Minibinder design against a Rotaria FLYWCH-type domain-containing protein

The binder covered a mostly helical surface of the FLYWCH-type domain-containing protein from Rotaria. A helix near the target's C-terminus supplied a strip of hydrophobic side chains flanked by basic ones, and a neighbouring stretch of helix and loop completed the site.

Target sequence: MGEAFVTLTSEIQAKSPSISFINSNKGKPLLVADDYTFKLNKTTTSTKYWICTINGCAAKVHTDLNNGLMKTVGNHSHLPEKEKLEVREVREKIKQRAINETTPIPRIYDEECAKAMLSNTAIAILPSEREMSKKILFYIFLTVKIST

Starting binder, 93 residues: NEREELLREVRQLMRAIRLLKNVIRNLGPRPELERPREELDELYEQAEELEDYIESGEEIDAERIRRILRRMRRKINRIQDSLERVMEEYFRD

Predicted starting complex, target first:
Amino acid sequence: MGEAFVTLTSEIQAKSPSISFINSNKGKPLLVADDYTFKLNKTTTSTKYWICTINGCAAKVHTDLNNGLMKTVGNHSHLPEKEKLEVREVREKIKQRAINETTPIPRIYDEECAKAMLSNTAIAILPSEREMSKKILFYIFLTVKIST
Amino acid sequence: NEREELLREVRQLMRAIRLLKNVIRNLGPRPELERPREELDELYEQAEELEDYIESGEEIDAERIRRILRRMRRKINRIQDSLERVMEEYFRD
Repeated sequence: MGEAFVTLTSEIQAKSPSISFINSNKGKPLLVADDYTFKLNKTTTSTKYWICTINGCAAKVHTDLNNGLMKTVGNHSHLPEKEKLEVREVREKIKQRAINETTPIPRIYDEECAKAMLSNTAIAILPSEREMSKKILFYIFLTVKIST
Repeated sequence: NEREELLREVRQLMRAIRLLKNVIRNLGPRPELERPREELDELYEQAEELEDYIESGEEIDAERIRRILRRMRRKINRIQDSLERVMEEYFRD
């Protein structure tokens, strides 16, 4: 390439809406766009339809089956809850480490919270290490029971 | 492919056992967890032997393997229920 040079130039010049994915408390995927969250509503043979998690909000996102963004539809009727997303992201990192490592959850909690640089508002709503441990350990039970 | 399906099932059980061992590890040393830990160790060893048998290339008795897997799943579910009760007491503050 040039491939690396051309690819970087194209990515810098064109900004498309970005999406990412996190897991809900029940282990189902949530789509995140512009600090809003969307849950999977329907999947056809070609398209996944995601709807805003807030009841009554008309905002939607359509993706292909490989989770590539196709389009956004409608407008949000509420402001994004950025601090809740900050906390959710930290919880997901702690959960994944707890599943994949032997490191004790209290240590994982301290490490991830320090790395996240949470806002004061996010810190105020962050579950304690004990509440986080409880939620994560019971989530592991749900994962085991469903898979067996 | 039946052999591949059975391997997936065995590995799924092994993953479930590892996850339950992680739960016990996070609760710390307690007398009431010693028996569940021993049972999980035994189940994991049994699963490893089953995995080796299925991977060996030898002719396998799939129906017998499925019966063994069903028994292992029942034991895992019982252990999980037991651990859930311990966790509920531990986190009851």

Binder helix 1 lay against target I99, T102, I105 and the strip formed by L137, I140, F141 and V144. Binder helix 3 ran along the target from R130 to T148. All structures and outcomes here were computed, and nothing about binding was measured. Each step was built on the best design so far, called the parent, and compared with it. Replacements are always in the binder.

Step 1. E88T replaced a helix 3 glutamate that had no consistent contact with the target. Predicted binding was essentially unchanged, and the parent was kept. The threonine only grazed target F138, so the position probably lay too far toward the edge of the interface for this exchange to matter.

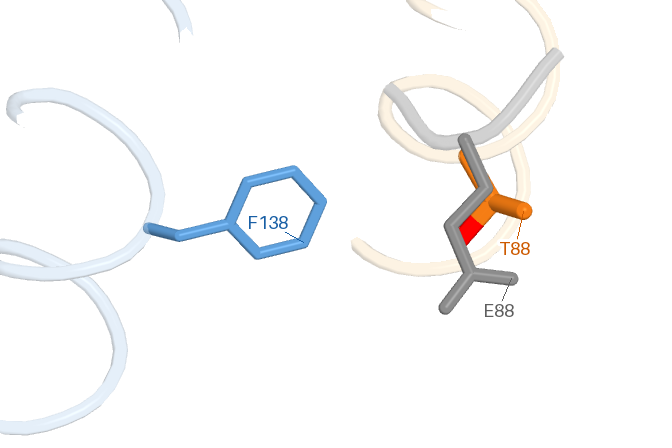
E88T is shown near target F138, with the old side chain gray, the new one orange and target residues blue, as in all the close-ups. Dashes in these pictures mark polar contacts in a single prediction; a bond that most other predictions lack is treated as absent in the text.

Step 2. R73H changed a helix 3 arginine that just reached target T148. The variant performed like the parent in silico and was set aside. Histidine sat more closely against T148, but contact with this terminal residue apparently added little.

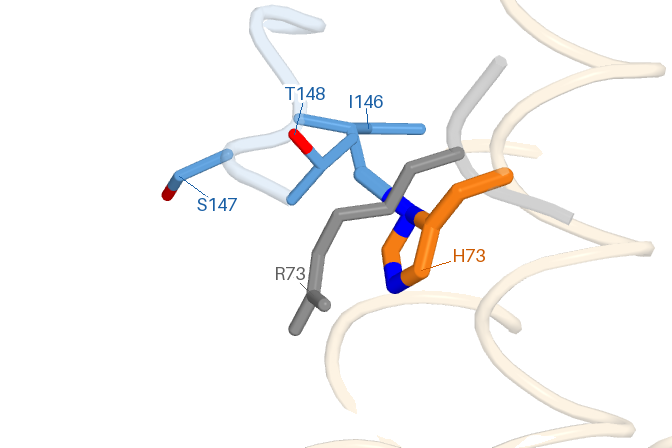
R73H is shown with target I146, S147 and T148.

Step 3. R25I and N77R were made together. In helix 1, R25 had rested against target T102, while in helix 3, N77 had hydrogen-bonded to target T148. The pair was predicted to improve binding, and both replacements passed into the new parent. I25 kept the T102 contact, and R77 bonded to the backbone of T148. Elsewhere, binder N22 gained a hydrogen bond to the target A98 backbone, L27 met target L137, and Y90 gained a hydrogen bond to target R130. Binder M87 lost target F138, and F91 lost L137. Isoleucine may suit the threonine's methyl group, and arginine's reach may suit the chain end, but neither replacement was tried alone, so the credit could not be divided.

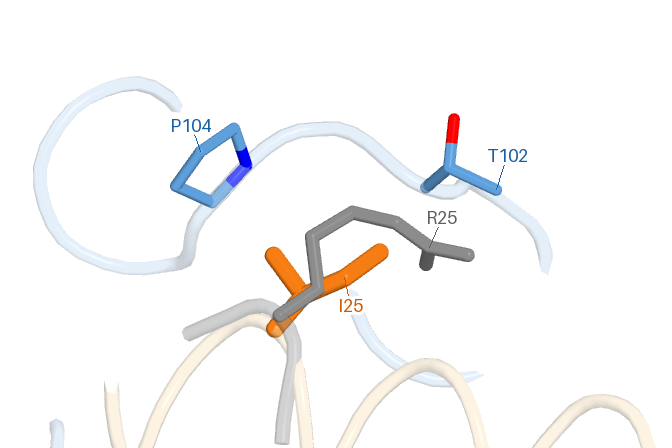
R25I is shown with target T102 and P104.

Step 4. L83E put a carboxylate in place of a helix 3 leucine that leaned on target F141. It made no appreciable difference in silico, so leucine stayed. Glutamate still touched the ring, presumably through its methylene groups, with its charge left exposed. Binder A16, V23 and M87 gained hydrophobic contacts while L27 and Y90 lost some interactions, and these shifts may have offset one another.

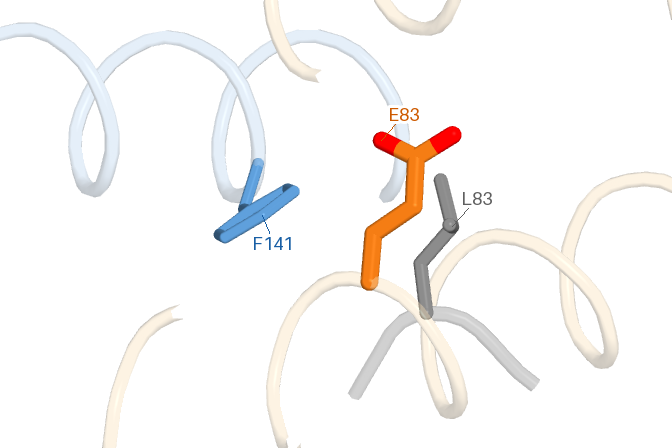
L83E is shown beside target F141.

Step 5. F91L shortened a residue at the end of helix 3 that, in the parent, lay against target K134 and F138 and hydrogen-bonded to K134 through its own backbone. This design outperformed the parent in silico and took its place. Leucine preserved those interactions, while binder V23 gained target F141 and binder Q80 bonded to the backbone of target K145. The local contacts did not explain the gain, though a smaller hydrophobic side chain may have let the helices settle more closely.

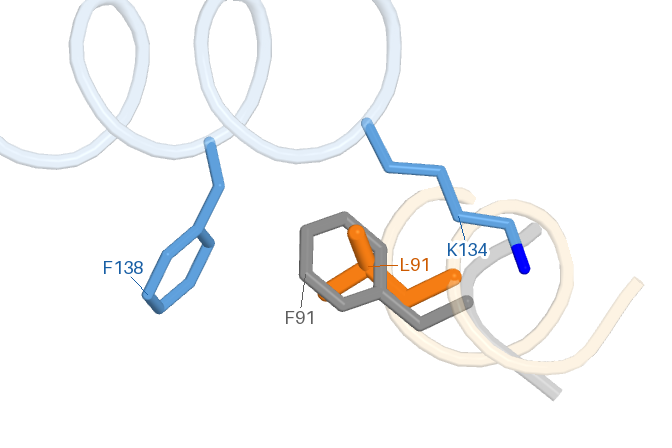
F91L is shown with target K134 and F138.

Step 6. L19V trimmed a helix 1 leucine that bridged target I99, I140 and V144. The variant was predicted to bind worse and was dropped. Valine held I140 and V144 but no longer reached I99. Binder L20 picked up target F141, while Q80 lost its hold on F141 and K145. Leucine's extra length was probably needed to span the two target segments that meet here.

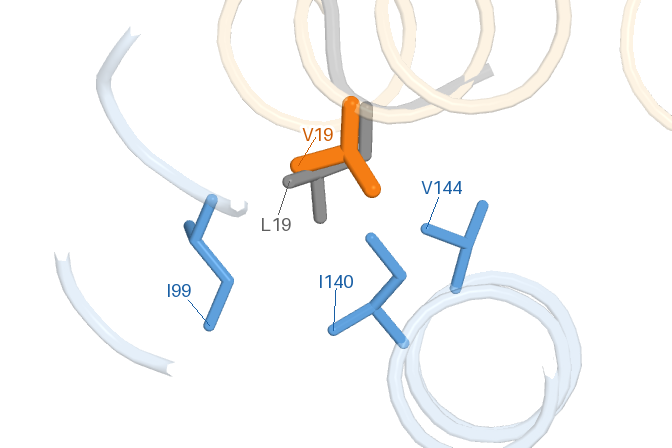
L19V is shown with target I99, I140 and V144.

Step 7. M87F exchanged a helix 3 methionine that covered target L137, F138 and F141. The prediction was about level with the parent, which was retained. Phenylalanine touched the same residues, although binder V23 and L27 came away from L137. This hydrophobic patch seemed to accept either a flexible chain or a single ring.

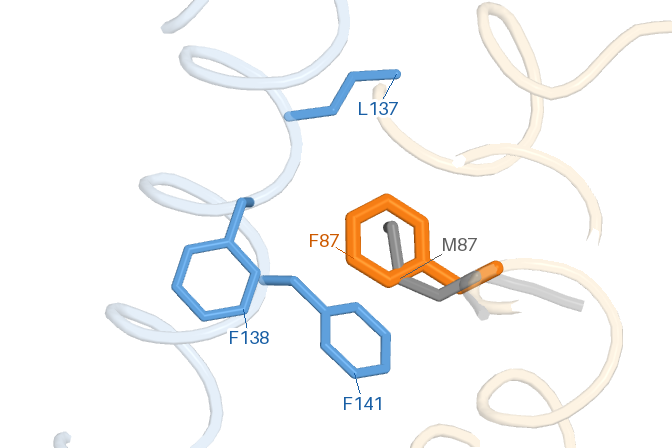
M87F is shown against target L137, F138 and F141.

Step 8. Q80L removed a helix 3 amide that hydrogen-bonded to the backbone of target F141 and K145 and lay against both residues and V144. Predicted binding neither rose nor fell appreciably, and glutamine was kept. Leucine gave up the hydrogen bonds but covered the same surface, and binder I76 moved onto target T148. Either those bonds were worth little, or hydrophobic contact made up for them.

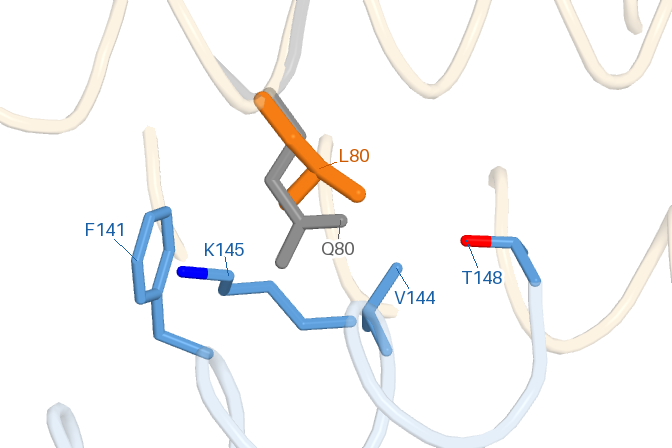
Q80L is shown with target F141, V144, K145 and T148.

Step 9. Q80Y and Y90E changed two helix 3 positions. Q80 had the contacts just described. Y90 had lain against target R130, K134 and L137, with hydrogen bonds to R130 from both its backbone and its side chain. The combination was predicted to impair binding severely and was discarded. Y80 kept most of glutamine's interactions, but E90 only brushed K134. The salt bridge between binder E84 and target K145 also disappeared, as did the backbone bond from binder L91 to K134. Losing the ring at position 90 was the likelier cause, despite glutamate's apparent match to the basic neighbours, although this step could not separate the two replacements.

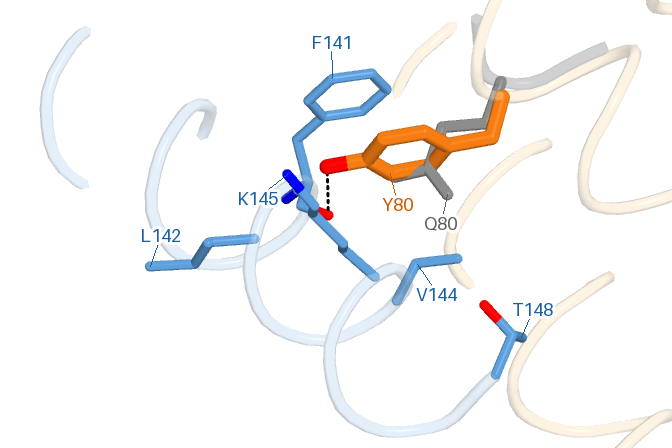
Q80Y is shown with target F141, L142, V144, K145 and T148.

Step 10. I76M altered a helix 3 isoleucine that made only glancing contact with target T148. In silico the two designs were comparable, and the parent stood. Methionine made fuller contact with T148, and binder L20 reached target F141. As in step 2, more contact at the target's tip seemed to bring no benefit.

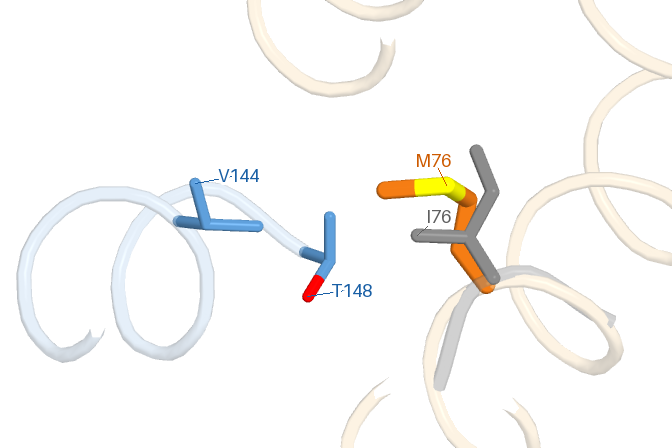
I76M is shown with target V144 and T148.

Step 11. V23A was paired with Y90K. In helix 1, V23 had sat among target L137, I140 and F141, and Y90 had occupied its site by R130, K134 and L137. The variant underperformed the parent by a wide margin in silico and was not kept. A23 retained only F141, and K90 scarcely reached R130. Binder N26 and L27 also lost L137, and new contacts from A16, L19 and L20 did not compensate. Alanine probably left a gap, and lysine brought positive charge to an already basic site, but their separate costs were unknown.

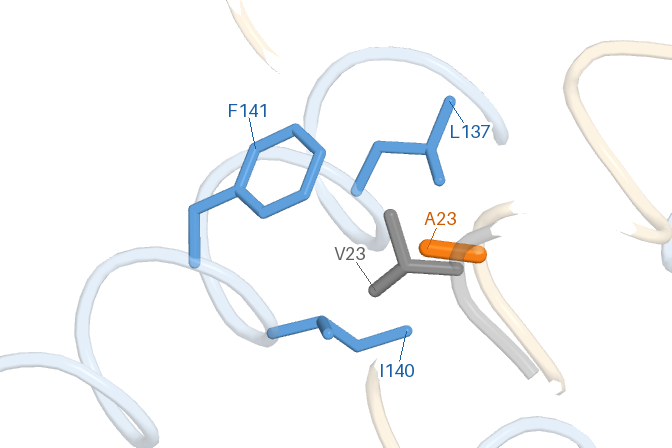
V23A is shown with target L137, I140 and F141.

Step 12. Y90G, made alone, removed the side chain that engaged target R130, K134 and L137. Predicted binding was far worse, so tyrosine remained. Glycine made no lasting contact, and binder V23 and L27 lost L137 as well. A change at this position was thus enough for a large loss. The ring probably secured this end of the interface, though glycine may also have loosened the helix.

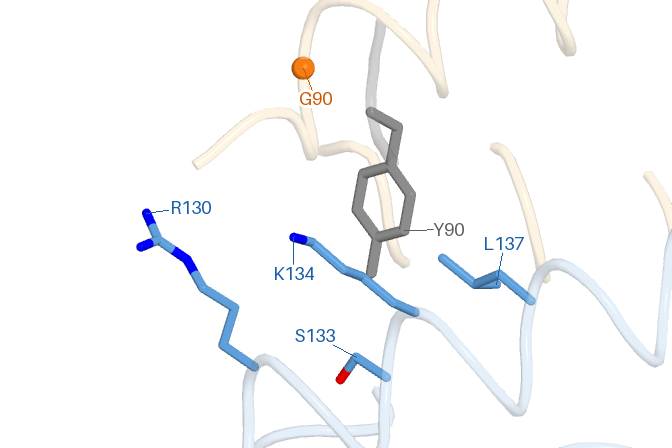
Y90G is shown with target R130, S133, K134 and L137.

Step 13. A16E enlarged a helix 1 alanine that lightly touched target V144 and T148. The replacement was predicted to impair binding and was not adopted. Glutamate lay against target S147 instead, and binder Q80 lost its bond to the K145 backbone. That bond had seemed dispensable in step 8, so a more plausible cost was a bulky, charged group near hydrophobic V144 with no salt bridge to repay it.

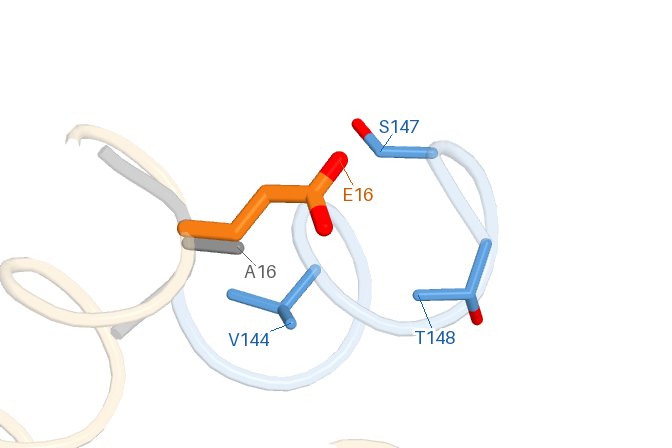
A16E is shown with target V144, S147 and T148.

Step 14. Y90H substituted a smaller, more polar ring for the tyrosine that lay across target R130, K134 and L137. It underperformed heavily in silico, leaving the parent in place. Histidine only skimmed K134 and L137 and made no bond to R130. Because histidine suits a helix better than glycine does, the shared loss pointed to tyrosine's reach, broad face and hydroxyl more than to helix stability alone.

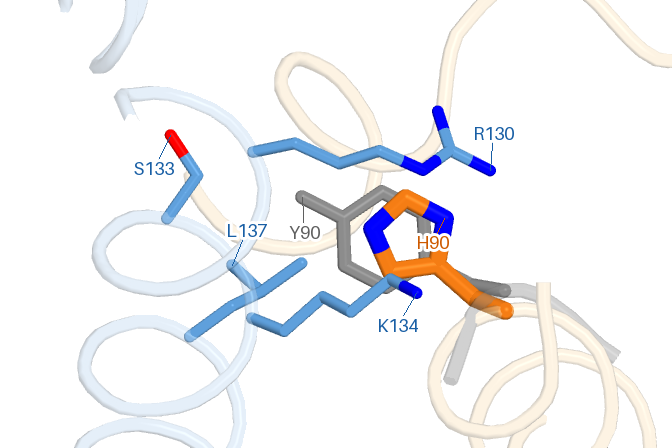
Y90H is shown with target R130, S133, K134 and L137.

Step 15. L83W and M87W placed tryptophans one turn apart in helix 3, where L83 had touched target F141 and M87 had touched L137, F138 and F141. The design was predicted to bind much worse, and neither replacement was kept. Both rings retained the old partners, but binder N22 lost its bond to target A98, V23 lost F141, and Q80 lost its bond to K145. The added bulk may have pushed the binder out of position, although neither tryptophan could be blamed individually.

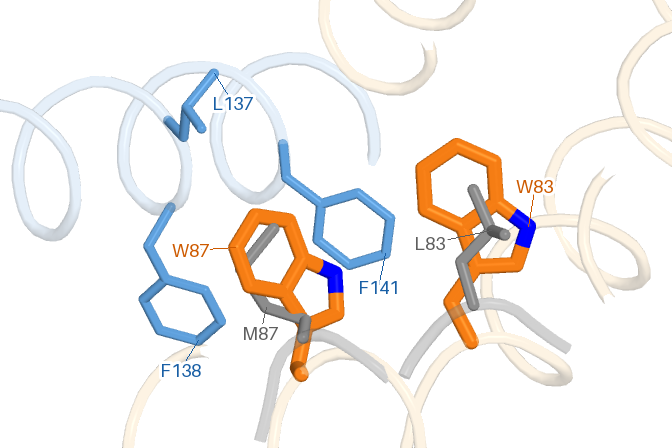
M87W and L83W are shown with target L137, F138 and F141.

Step 16. M87E introduced a charge where methionine covered target L137, F138 and F141. A large drop in predicted binding followed, and the parent was retained. Glutamate kept only F141, and binder Y90 lost part of its grip on target R130. Unlike position 83, position 87 probably sat too deep in the hydrophobic patch to tolerate a carboxylate, consistent with its acceptance of phenylalanine.

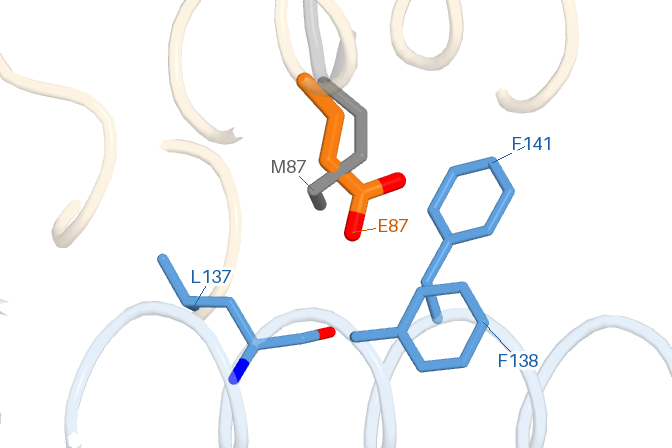
M87E is shown with target L137, F138 and F141.

Step 17. N22I replaced a helix 1 asparagine that hydrogen-bonded to the backbone of target A98 and E101. The variant was predicted to bind better and was carried forward. Isoleucine traded those bonds for close contact with target I99 and E101. It probably extended the hydrophobic cluster around binder L19, whereas the asparagine's bonds may have offered little advantage over bonds to water.

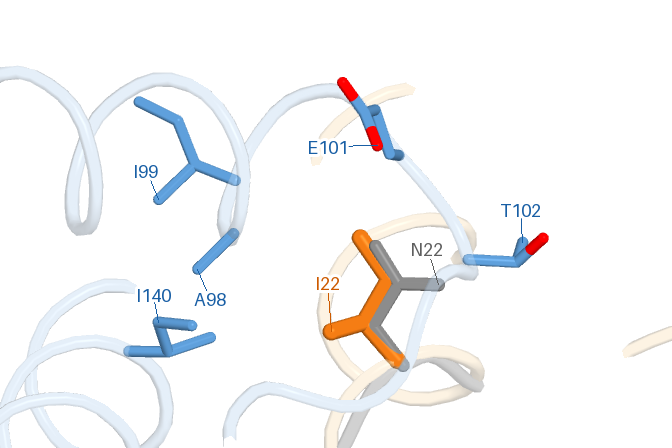
N22I is shown with target A98, I99, E101, T102 and I140.

The best design came from step 17 and carried N22I, R25I, N77R and F91L. It far outperformed the starting binder in silico, and its interface was modelled with confidence.

Final binder: NEREELLREVRQLMRAIRLLKIVIINLGPRPELERPREELDELYEQAEELEDYIESGEEIDAERIRRILRRMRRKIRRIQDSLERVMEEYLRD

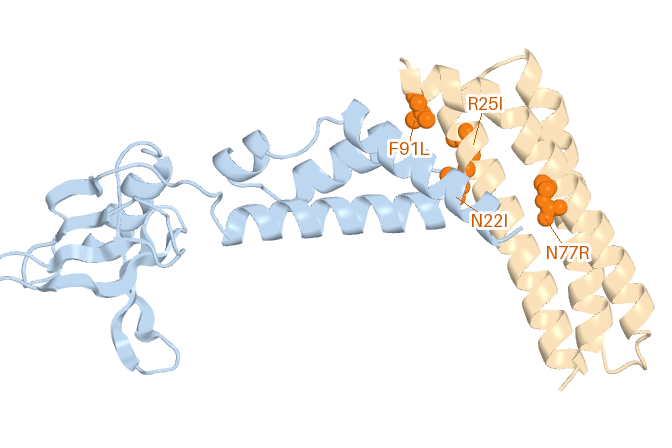
The final complex is shown with the target pale blue, the binder pale orange and the side chains that differ from the start as orange spheres.

For this target, the predictions favored hydrophobic cover from I99 across L137, I140, F141 and V144. On the binder, that meant a leucine long enough to reach I99 from position 19, isoleucine at 22, and methionine or phenylalanine at 87. V23 sat in the middle of this surface, though it was never changed alone. The clearest preference was for tyrosine at 90, facing target R130, K134 and L137, with leucine favored over phenylalanine beside it at 91. I25 and R77 were supported only as a pair. Binder positions 73, 76, 80, 83 and 88 each tolerated a single replacement without gain. The predictions argued against shortening L19, putting glutamate at 16 or 87, crowding 83 and 87 with tryptophans together, and giving up Y90.